# Substitutions in a nanobody modeled against YbeY

The target is the rRNA maturation RNase YbeY from Buchnera aphidicola.

Target sequence: MNLQLDLQIHTKILNNYIPIKKFFVKWISYIFRKKKNIFITIQIVKKSKIKKLNFLYRKIYKPTNILSFSYKNIIHYNYNYIGDLVICHEIVNREACKKKISLESYWASISIHGALHLLGYRHDNNSEFKKMRDIENKSLSKLGYIDFYL

Starting nanobody, numbered sequentially along the chain: QVQLVESGGGSVQAGGSLRLSCAASGQTSNIIIMGWFRQAPGKEREGVAALRPSFGVTYYADSVKGRFTVSLDNAKNTVYLQMNSLKPEDTALYYCAALARPSFGSSNYEPKYYWGQGTQVTVSA

This is the structural model for those sequences.
């Protein structure tokens, strides 16, 4: 499996945790471990920008922790550009604090959730929700986040 | 909107060199990937070389490795293709290409390819 991951930080908010690229590579590579030649972009954005994107593309008038944008049939130089994950670090960090979960574990769970959406998983009904949740929990456990369940 | 203007094509004998240029204008901050494709008569268009402005070189076709070099001048938003040790098999129409995200206000977040008009490279035996 070949993964090209482009981490783009579009915020100047200092003193707020953002995982380094190797953590995103670890988490995303696990989810896409059975795929070949994958290109993914991760954008770290401030709250105002993700709120605009959430409204523009989801018609929801509030900020969110992550948005997933799946692309189909963008083949670029023998890589499949499957999509973008857009993450608001301020919201993710605040949620981790409120849930009393370590930053690394919570960022892993958010990133895995987004990656599963790029892979085509949904949670539109109870069966899909349980299936996706089971995969998320198994993935977190395999990656060493054993004290965290969804 | 991204516009691409190519230059530097022409005719050369085998073993020669050419340098292609591609100046990007418009909303260049939205560009994710820039590079070169080529299409020879009777063949499908193929990727030649690519880079990401934020990272550097990400691709060379096997047939051009060691002979071609792609580079970027960020200040001029210009990508170059240095082609050395040219072979008749390199004869093709060369296209500059950029993959760019749409600006705000688009109904679709999906990136789109923008293409130059192409510049002919002809390598004679």
């Amino acid at each position: 499996m070949n993964l090209q991951l482009d981490l783009q930080i579009h915020t100047k908010i200092l003193n707020n945790y953002i995982p380094i690229k190797k953590f995103f590579v670890k988490w995303i590579s696990y989810i896409f471990r059975k795929k070949k030649n994958i290109f993914i972009t991760i954008q770290i954005v401030k709250k105002s920008k993700i709120k605009k994107l959430n409204f523009l593309y989801r018609k929801i008038y509030k900020p969110t922790n992550i948005l997933s944008f799946s692309y189909k049939n963008i083949i670029h130089y023998n890589y499949n550009y499957i999509g973008d994950l857009v993450i608001c670090h301020e919201i993710v960090n605040r949620e981790a604090c409120k849930k009393k979960i370590s930053l690394e574990s919570y960022w892993a769970s958010i990133s895995i959730h987004g990656a599963l959406h790029l892979l085509g998983y949904r949670h539109d009904n109870n069966s899909e929700f349980k299936k996706m949740r089971d995969i998320e929990n198994k993935s977190l456990s395999k990656l060493g986040y054993i004290d965290f369940y969804l | 909107q991204v516009q691409l203007v190519e230059s530097g094509g022409g005719s050369v004998q085998a073993g020669g060199s050419l340098r292609l240029s591609c100046a990007a204008s418009g909303q260049t901050s939205n560009i994710i990937i820039m590079g070169w494709f080529r299409q020879a008569p009777g063949k499908e268009r193929e990727g030649v070389a690519a880079l990401r402005p934020s990272f550097g070189v990400t691709y060379y076709a096997d047939s051009v490795k060691g002979r071609f070099t792609v580079s970027l001048d960020n200040a001029k938003n210009t990508v170059y293709l240095q082609m050395n040790s040219l072979k008749p098999e390199d004869t093709a129409l060369y296209y500059c290409a950029a993959l760019a995200r749409p600006s705000f206000g688009s109904s679709n977040y999906e990136p789109k390819y923008y293409w130059g008009q192409g510049t002919q490279v002809t390598v004679s035996a």

All structures and binding effects here are computed rather than measured, and may be mistaken.

## Step 1. Arg52Phe

What is modeled first is Arg52Phe in CDR2, and it appears to leave binding essentially unaffected. The arginine forms a salt bridge with target Asp6 and rests against target Phe39. Phenylalanine gives up the bridge, keeps Phe39 and reaches target Tyr79. The nanobody also repositions, bringing its Phe55 onto target Gln4, Leu5 and Asp6, so new packing may offset the lost charge pair. The starting design remains the template for the next substitution.

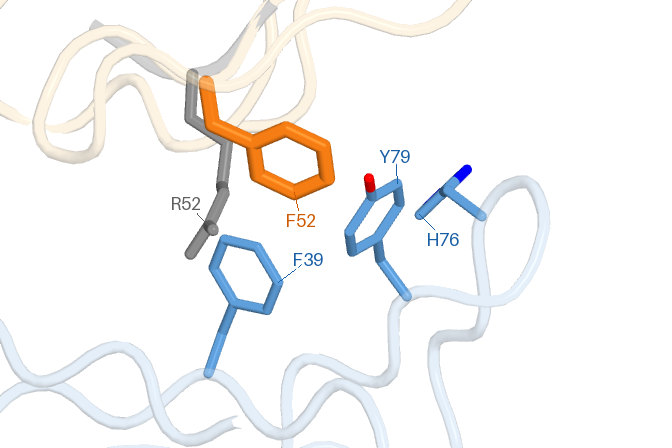
Arg52Phe near target Phe39, His76 and Tyr79, with the earlier binder superimposed on the new pose (old side chain gray, new side chain orange, target residues blue). Only one of the repeated predictions is pictured each time, with dashes for its possible hydrogen bonds; the text follows the consensus of the predictions, so the two can differ.

## Step 2. Tyr109Met

The predicted effect of Tyr109Met in CDR3 is that binding gets weaker. The tyrosine hydrogen-bonds to target Gln43 and lies against Leu53, Tyr57, Phe69 and Asp84. Methionine has neither ring nor hydroxyl, and the variant cannot be placed reliably on the target, which suggests that the tyrosine anchors the loop. The template is kept.

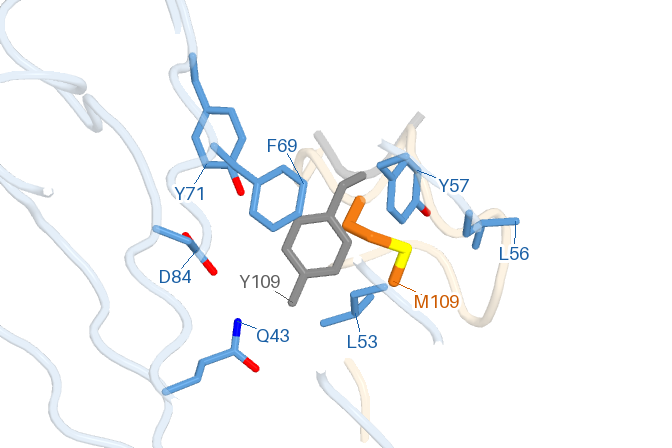
Tyr109Met superimposed on the earlier pose, near target Gln43, Tyr57, Phe69 and Asp84.

## Step 3. Tyr109Leu and Tyr113Trp

If Tyr109Leu and Tyr113Trp were made in CDR3, binding would probably be compromised. They replace the tyrosines that hydrogen-bond to target Gln43 and His76, respectively, and no dependable binding geometry emerges. The result echoes step 2, although the tryptophan may share the responsibility. Neither substitution is retained.

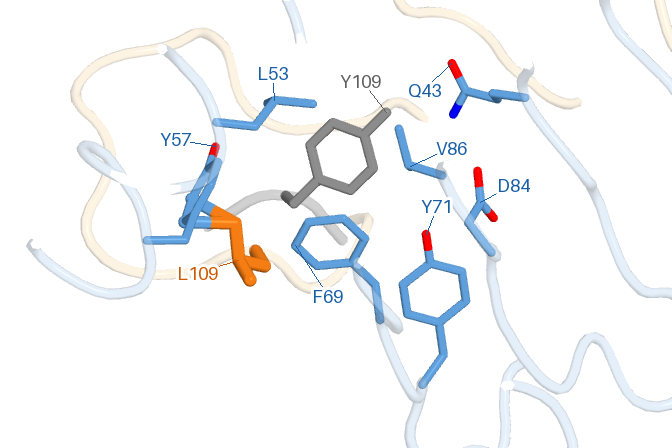
Tyr109Leu amid target Gln43, Leu53, Tyr57, Phe69 and Asp84.

## Step 4. Gly105Asn and Tyr109Gly

Modeled together, Gly105Asn and Tyr109Gly in CDR3 appear to impair binding. Binder Gly105 only grazes target Leu56, whereas glycine at 109 removes an extensively engaged side chain. The placement is again uncertain. Loss of the tyrosine is a plausible cause, though both substitutions could also alter the loop's flexibility. The template stands.

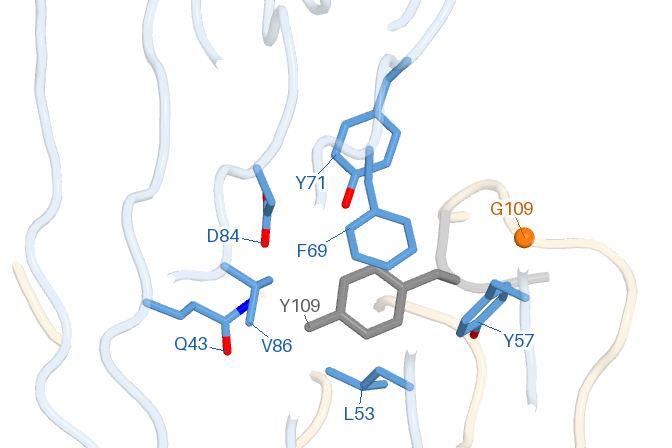
Tyr109Gly beside target Gln43, Tyr57, Phe69 and Asp84.

## Step 5. Arg52Met and Phe104Leu

The expected effect of Arg52Met with Phe104Leu is that binding gets stronger. Methionine in CDR2 forfeits the salt bridge to target Asp6 but settles among target Phe39, Tyr79 and Tyr81, an aromatic patch suited to a flexible, nonpolar chain. In CDR3, the phenylalanine's contact with target Leu56 gives way to leucine contacts with Lys49 and Leu53. As in step 1, the nanobody moves and its Phe55 meets target Gln4, Leu5 and Asp6. The credit cannot be divided between the substitutions, and both enter the template.

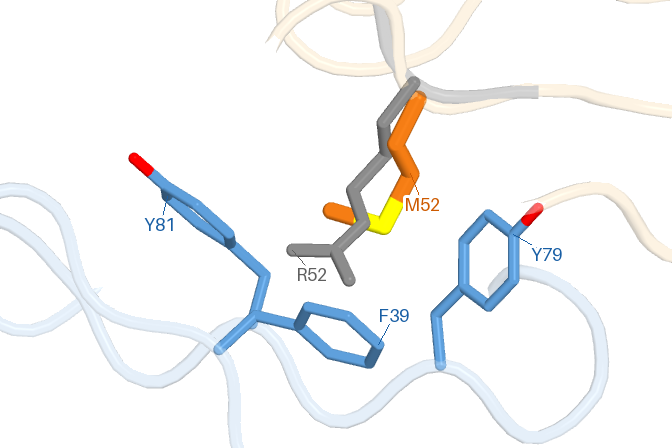
Arg52Met among target Phe39, Tyr79 and Tyr81, with the earlier binder superimposed on the new pose.

## Step 6. Leu99Met

If Leu99Met were made in CDR3, binding would probably improve. Leucine contacts target Ile74, while methionine keeps that contact and extends to target Tyr71. Binder Arg101 also comes against target Thr41, although binder Tyr113 loses its hydrogen bond to His76. The longer, unbranched chain seems to fill this nonpolar space more fully. Met99 joins the template.

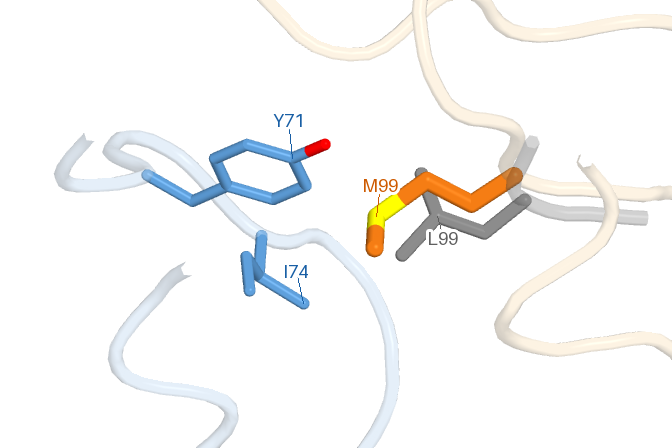
Leu99Met beside target Tyr71 and Ile74.

## Step 7. Phe55Tyr and Tyr59Phe

Here Phe55Tyr and Tyr59Phe are modeled in CDR2, and they appear to impair binding severely. Binder Phe55 spans target Gln4, Leu5, Asp6, Phe39 and Tyr81, but tyrosine retains only Gln4 and Phe39. Binder residue 59 stays on target Tyr79 while exchanging Asn78 for His76. The nanobody reorients, and its Ile32 and Met52 both leave target Tyr81. Adding one hydroxyl and removing another may thus disturb a whole patch, though either could be responsible. The template is unchanged.

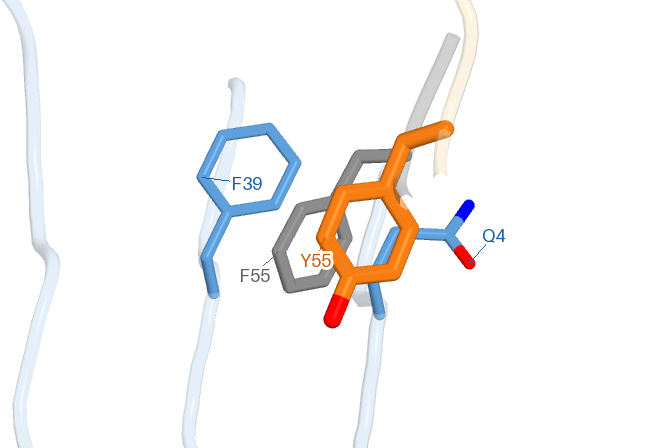
Phe55Tyr near target Gln4 and Phe39, with the earlier binder superimposed on the new pose.

## Step 8. Met52Phe

The predicted effect of Met52Phe is that binding weakens. The ring keeps target Phe39 and Tyr79 but misses Tyr81, which methionine reaches. Phenylalanine is comparable to arginine in step 1, yet falls short of methionine here, perhaps because a rigid ring adapts less well to this patch. Met52 stays.

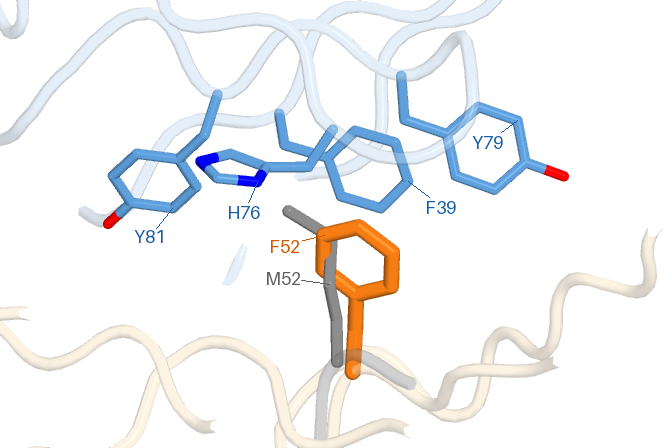
Met52Phe near target Phe39, His76, Tyr79 and Tyr81.

## Step 9. Ile32Phe

If Ile32Phe were made in CDR1, binding would probably be greatly compromised. Isoleucine lies against target Tyr71 and Tyr81. Phenylalanine keeps Tyr71 but trades Tyr81 for Phe39 and Ile82. Binder Met52 also loses Tyr81, and binder Ser54 loses its hydrogen bond to target Asp6, suggesting that the bulkier ring disturbs neighboring CDR2. The template keeps Ile32.

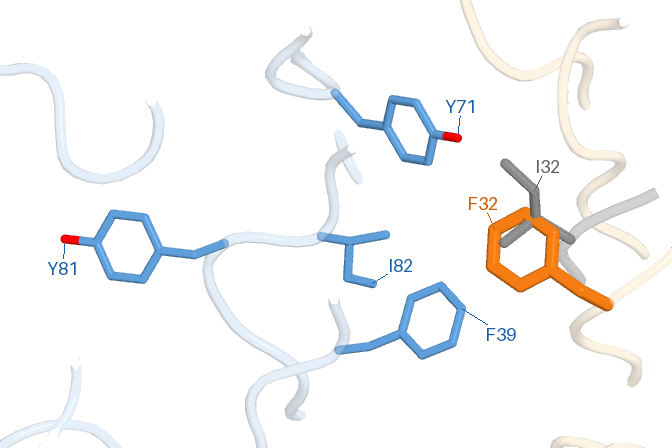
Ile32Phe among target Phe39, Tyr71, Tyr81 and Ile82.

## Step 10. Tyr109Glu

The substitution modeled here is Tyr109Glu, and it appears to impair binding. In the current template, the tyrosine lies against target Tyr57, Phe69 and Tyr71 and hydrogen-bonds to Asp84. Glutamate merely brushes target Ser68, Phe69 and Tyr71. It lacks the aromatic surface, and its negative charge is probably unwelcome near Asp84. It is not carried forward.

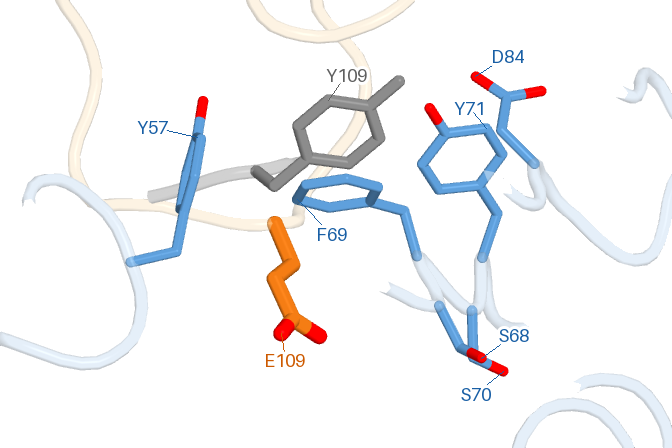
Tyr109Glu near target Tyr57, Ser68, Phe69, Tyr71 and Asp84.

## Step 11. Leu51Ala and Phe55His

The computed effect of Leu51Ala with Phe55His in CDR2 is that binding gets weaker. Binder Leu51 has only a marginal contact with target Tyr79, and alanine has no persistent one. Histidine at 55 keeps just target Gln4 from the broad surface that phenylalanine covers. Binder Ile32 and Met52 again leave target Tyr81, while binder Arg101 gains a salt bridge to Asp6. The polar ring may suit this site poorly, but the alanine could also destabilize the loop. The template stands.

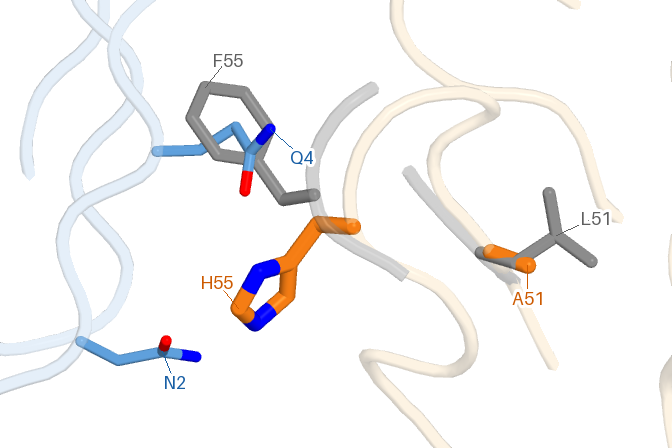
The Phe55His and Leu51Ala variant near target Asn2 and Gln4, with the earlier binder superimposed on the new pose.

## Step 12. Tyr109Arg and Tyr113Phe

If Tyr109Arg and Tyr113Phe were made, binding would probably suffer badly. Arginine keeps target Tyr57 and Phe69 but loses Tyr71 and, despite its complementary charge, Asp84. Binder residue 113 goes from resting on target Ile75 to skimming Ile74 and His76. Both sites are less engaged, so neither alone can be assigned the decline. Both tyrosines remain in the template.

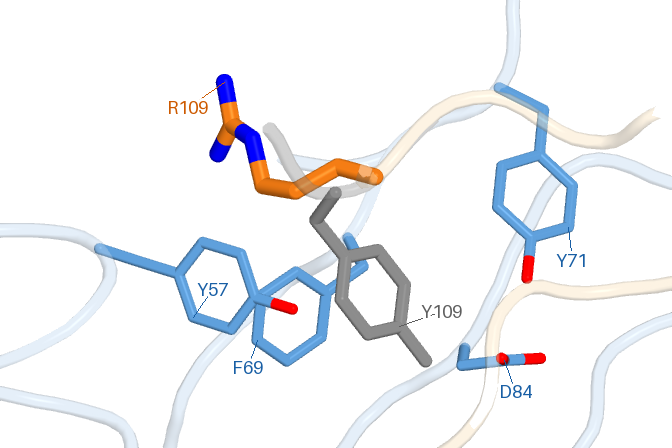
Tyr109Arg near target Tyr57, Phe69, Tyr71 and Asp84.

## Step 13. Phe55Tyr and Tyr109Trp

Modeled as a pair, Phe55Tyr and Tyr109Trp appear to impair binding greatly. Binder Tyr55 gains a hydrogen bond to target Thr41 but loses Leu5 and Tyr81. Tryptophan at 109 keeps the aromatic neighbors, adds target Leu53 and hydrogen-bonds to Tyr71 instead of Asp84. These contacts hardly explain so large a decline. Its recurrence after step 7 casts suspicion on Tyr55 without isolating it. The template is kept.

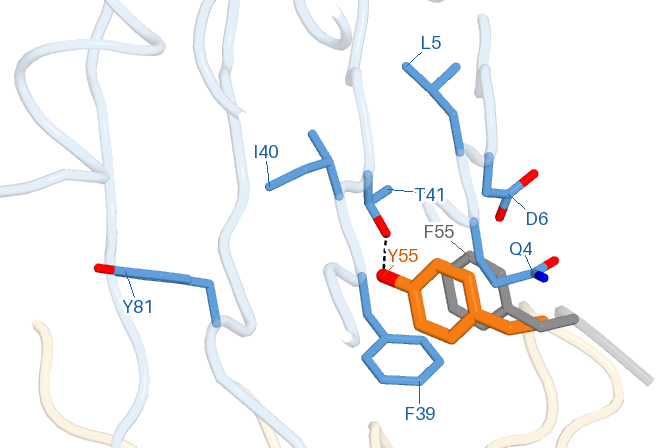
Phe55Tyr near target Gln4, Leu5, Asp6, Phe39, Thr41 and Tyr81.

## Step 14. Tyr59Glu and Pro102Lys

Tyr59Glu in CDR2 with Pro102Lys in CDR3 is predicted to weaken binding. Glutamate keeps target Tyr79 and exchanges Asn78 for Tyr77, placing a charge beside aromatic rings. Proline lightly contacts target Tyr57 and Tyr71, whereas lysine finds no lasting partner. The cost may come from the unpaired charges or from losing proline's restraint on the loop. Neither is adopted.

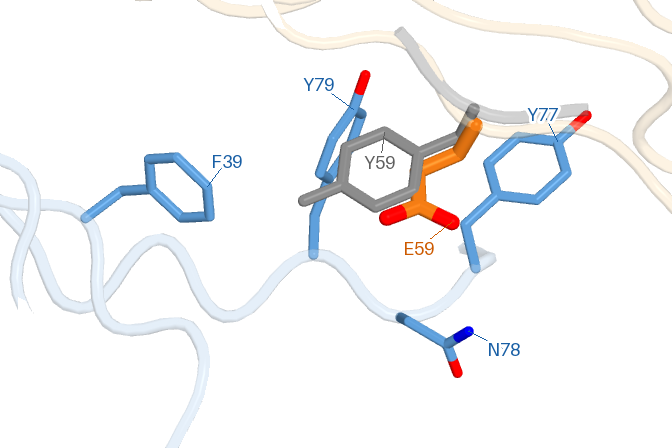
Tyr59Glu beside target Tyr77, Asn78 and Tyr79.

## Step 15. Ile32Val and Ser106Gly

If Ile32Val in CDR1 and Ser106Gly in CDR3 were made, binding would probably be compromised. The shorter valine keeps target Tyr81 but no longer reaches Tyr71. Binder residue 106 stays peripheral, grazing target Leu56 instead of Tyr57. Binder Ile33 and Met52 also lose target His76 and Tyr81, respectively, which suggests looser packing around CDR1. The template is unchanged.

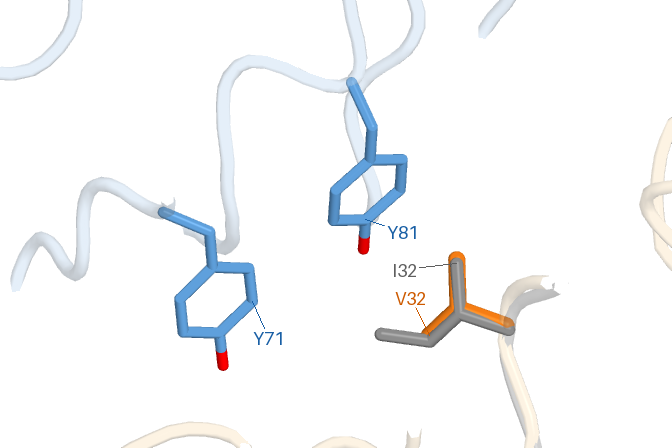
Ile32Val beside target Tyr71 and Tyr81.

## Step 16. Pro111Val

What is modeled in this case is Pro111Val in CDR3, and it appears to weaken binding. Both side chains contact target Tyr71, although binder Arg101 loses target Thr41 in the variant. The local contacts explain little, and proline may serve mainly to hold the loop in shape. Pro111 stays.

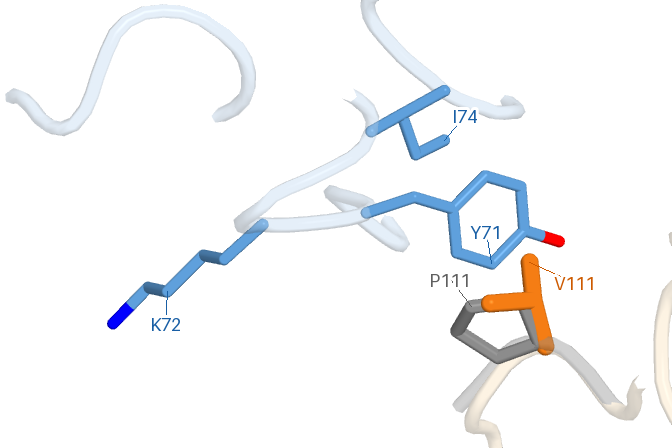
Pro111Val near target Tyr71, Lys72 and Ile74.

## Step 17. Ile32Val

The expected effect of Ile32Val alone is that binding gets much weaker. Valine again keeps target Tyr81 and loses Tyr71, and binder Ile33 leaves target Tyr79. Together with step 9, this suggests a close size requirement, since both a larger and a smaller side chain fare poorly. The contacts do not explain why the decline is milder with Ser106Gly in step 15. The template retains Ile32.

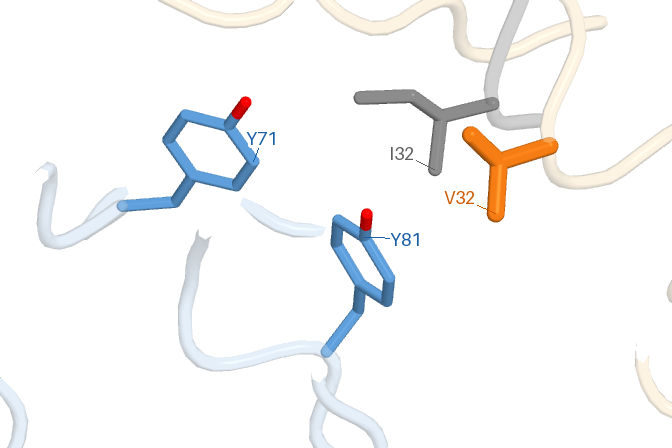
Ile32Val as a single substitution, near target Tyr71 and Tyr81.

## Step 18. Ser54Arg and Phe55Leu

If Ser54Arg and Phe55Leu were made in CDR2, binding would probably be greatly improved. Serine hydrogen-bonds to target Asp6. Arginine instead forms a salt bridge with it, lies along Gln8 and hydrogen-bonds to the backbone of Leu7. Leucine gives up target Tyr81 but preserves Gln4, Leu5, Asp6 and Phe39, while binder Ile32 moves from target Tyr71 to Phe39. CDR2 thus regains a charge pair with Asp6 while keeping nonpolar cover beside it. This plausibly explains the gain, though the substitutions are not tested separately. Both enter the template.

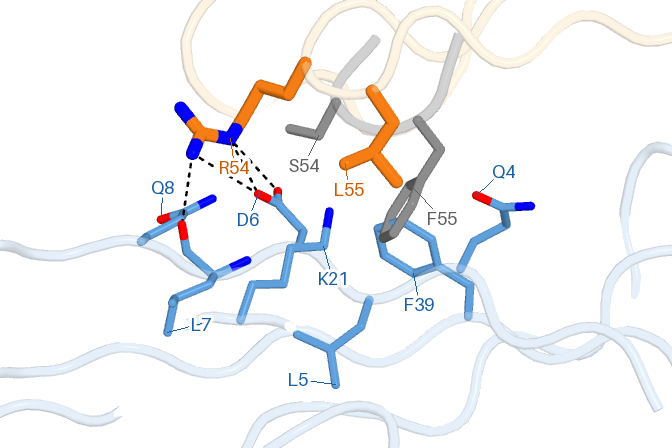
Phe55Leu and Ser54Arg near target Gln4, Leu5, Asp6, Leu7, Gln8 and Phe39.

## The resulting design

The best design carries Arg52Met, Ser54Arg, Phe55Leu, Leu99Met and Phe104Leu. It is predicted to bind far better than the starting nanobody, and its interface is modeled with confidence.

Final sequence: QVQLVESGGGSVQAGGSLRLSCAASGQTSNIIIMGWFRQAPGKEREGVAALMPRLGVTYYADSVKGRFTVSLDNAKNTVYLQMNSLKPEDTALYYCAAMARPSLGSSNYEPKYYWGQGTQVTVSA

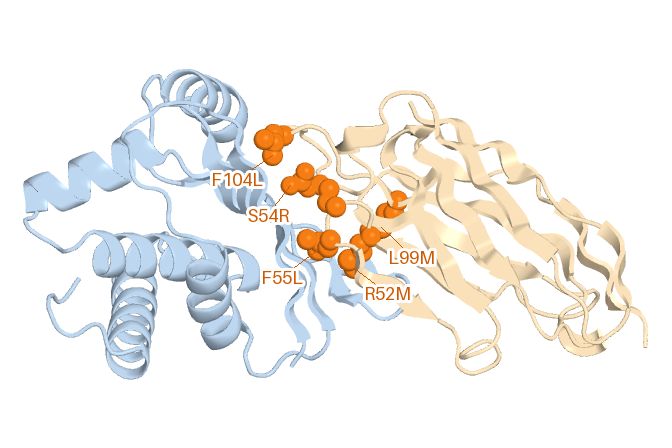
The whole final complex, with the target pale blue, the binder pale orange and side chains that differ from the start as orange spheres.

## What the target asks of a binder

Along the target strand from Gln4 to Gln8, the predictions favor positive charge beside nonpolar packing. Binder Arg54 and Arg101 both pair with Asp6, and Leu55 covers the adjacent surface. Every variant with a polar ring at binder position 55 fares worse, although each carries another substitution.

At target Phe39, Tyr79 and Tyr81, the predictions favor well-fitted aliphatic side chains: isoleucine at binder position 32, rather than valine or phenylalanine, and methionine rather than phenylalanine at 52. Methionine is also preferred to leucine at 99, where it finally contacts target His76 and Tyr81. Nearby, binder Ile33, Phe37, Ala50 and Tyr59 gather around target Tyr77, which also hydrogen-bonds to the backbone of binder Trp36.

At target Phe69, Tyr71 and Asp84, the predictions favor tyrosine at binder position 109, which supplies both an aromatic face and a hydrogen-bond donor. No variant replacing it matches its template. Binder Leu104 adds nonpolar contact with target Leu53, Phe69 and Val86, and Pro111 is best left against Tyr71 and Ile74. Overall, the models argue against unpaired charges beside these aromatic surfaces, and against changing the size of a closely fitted side chain such as binder Ile32.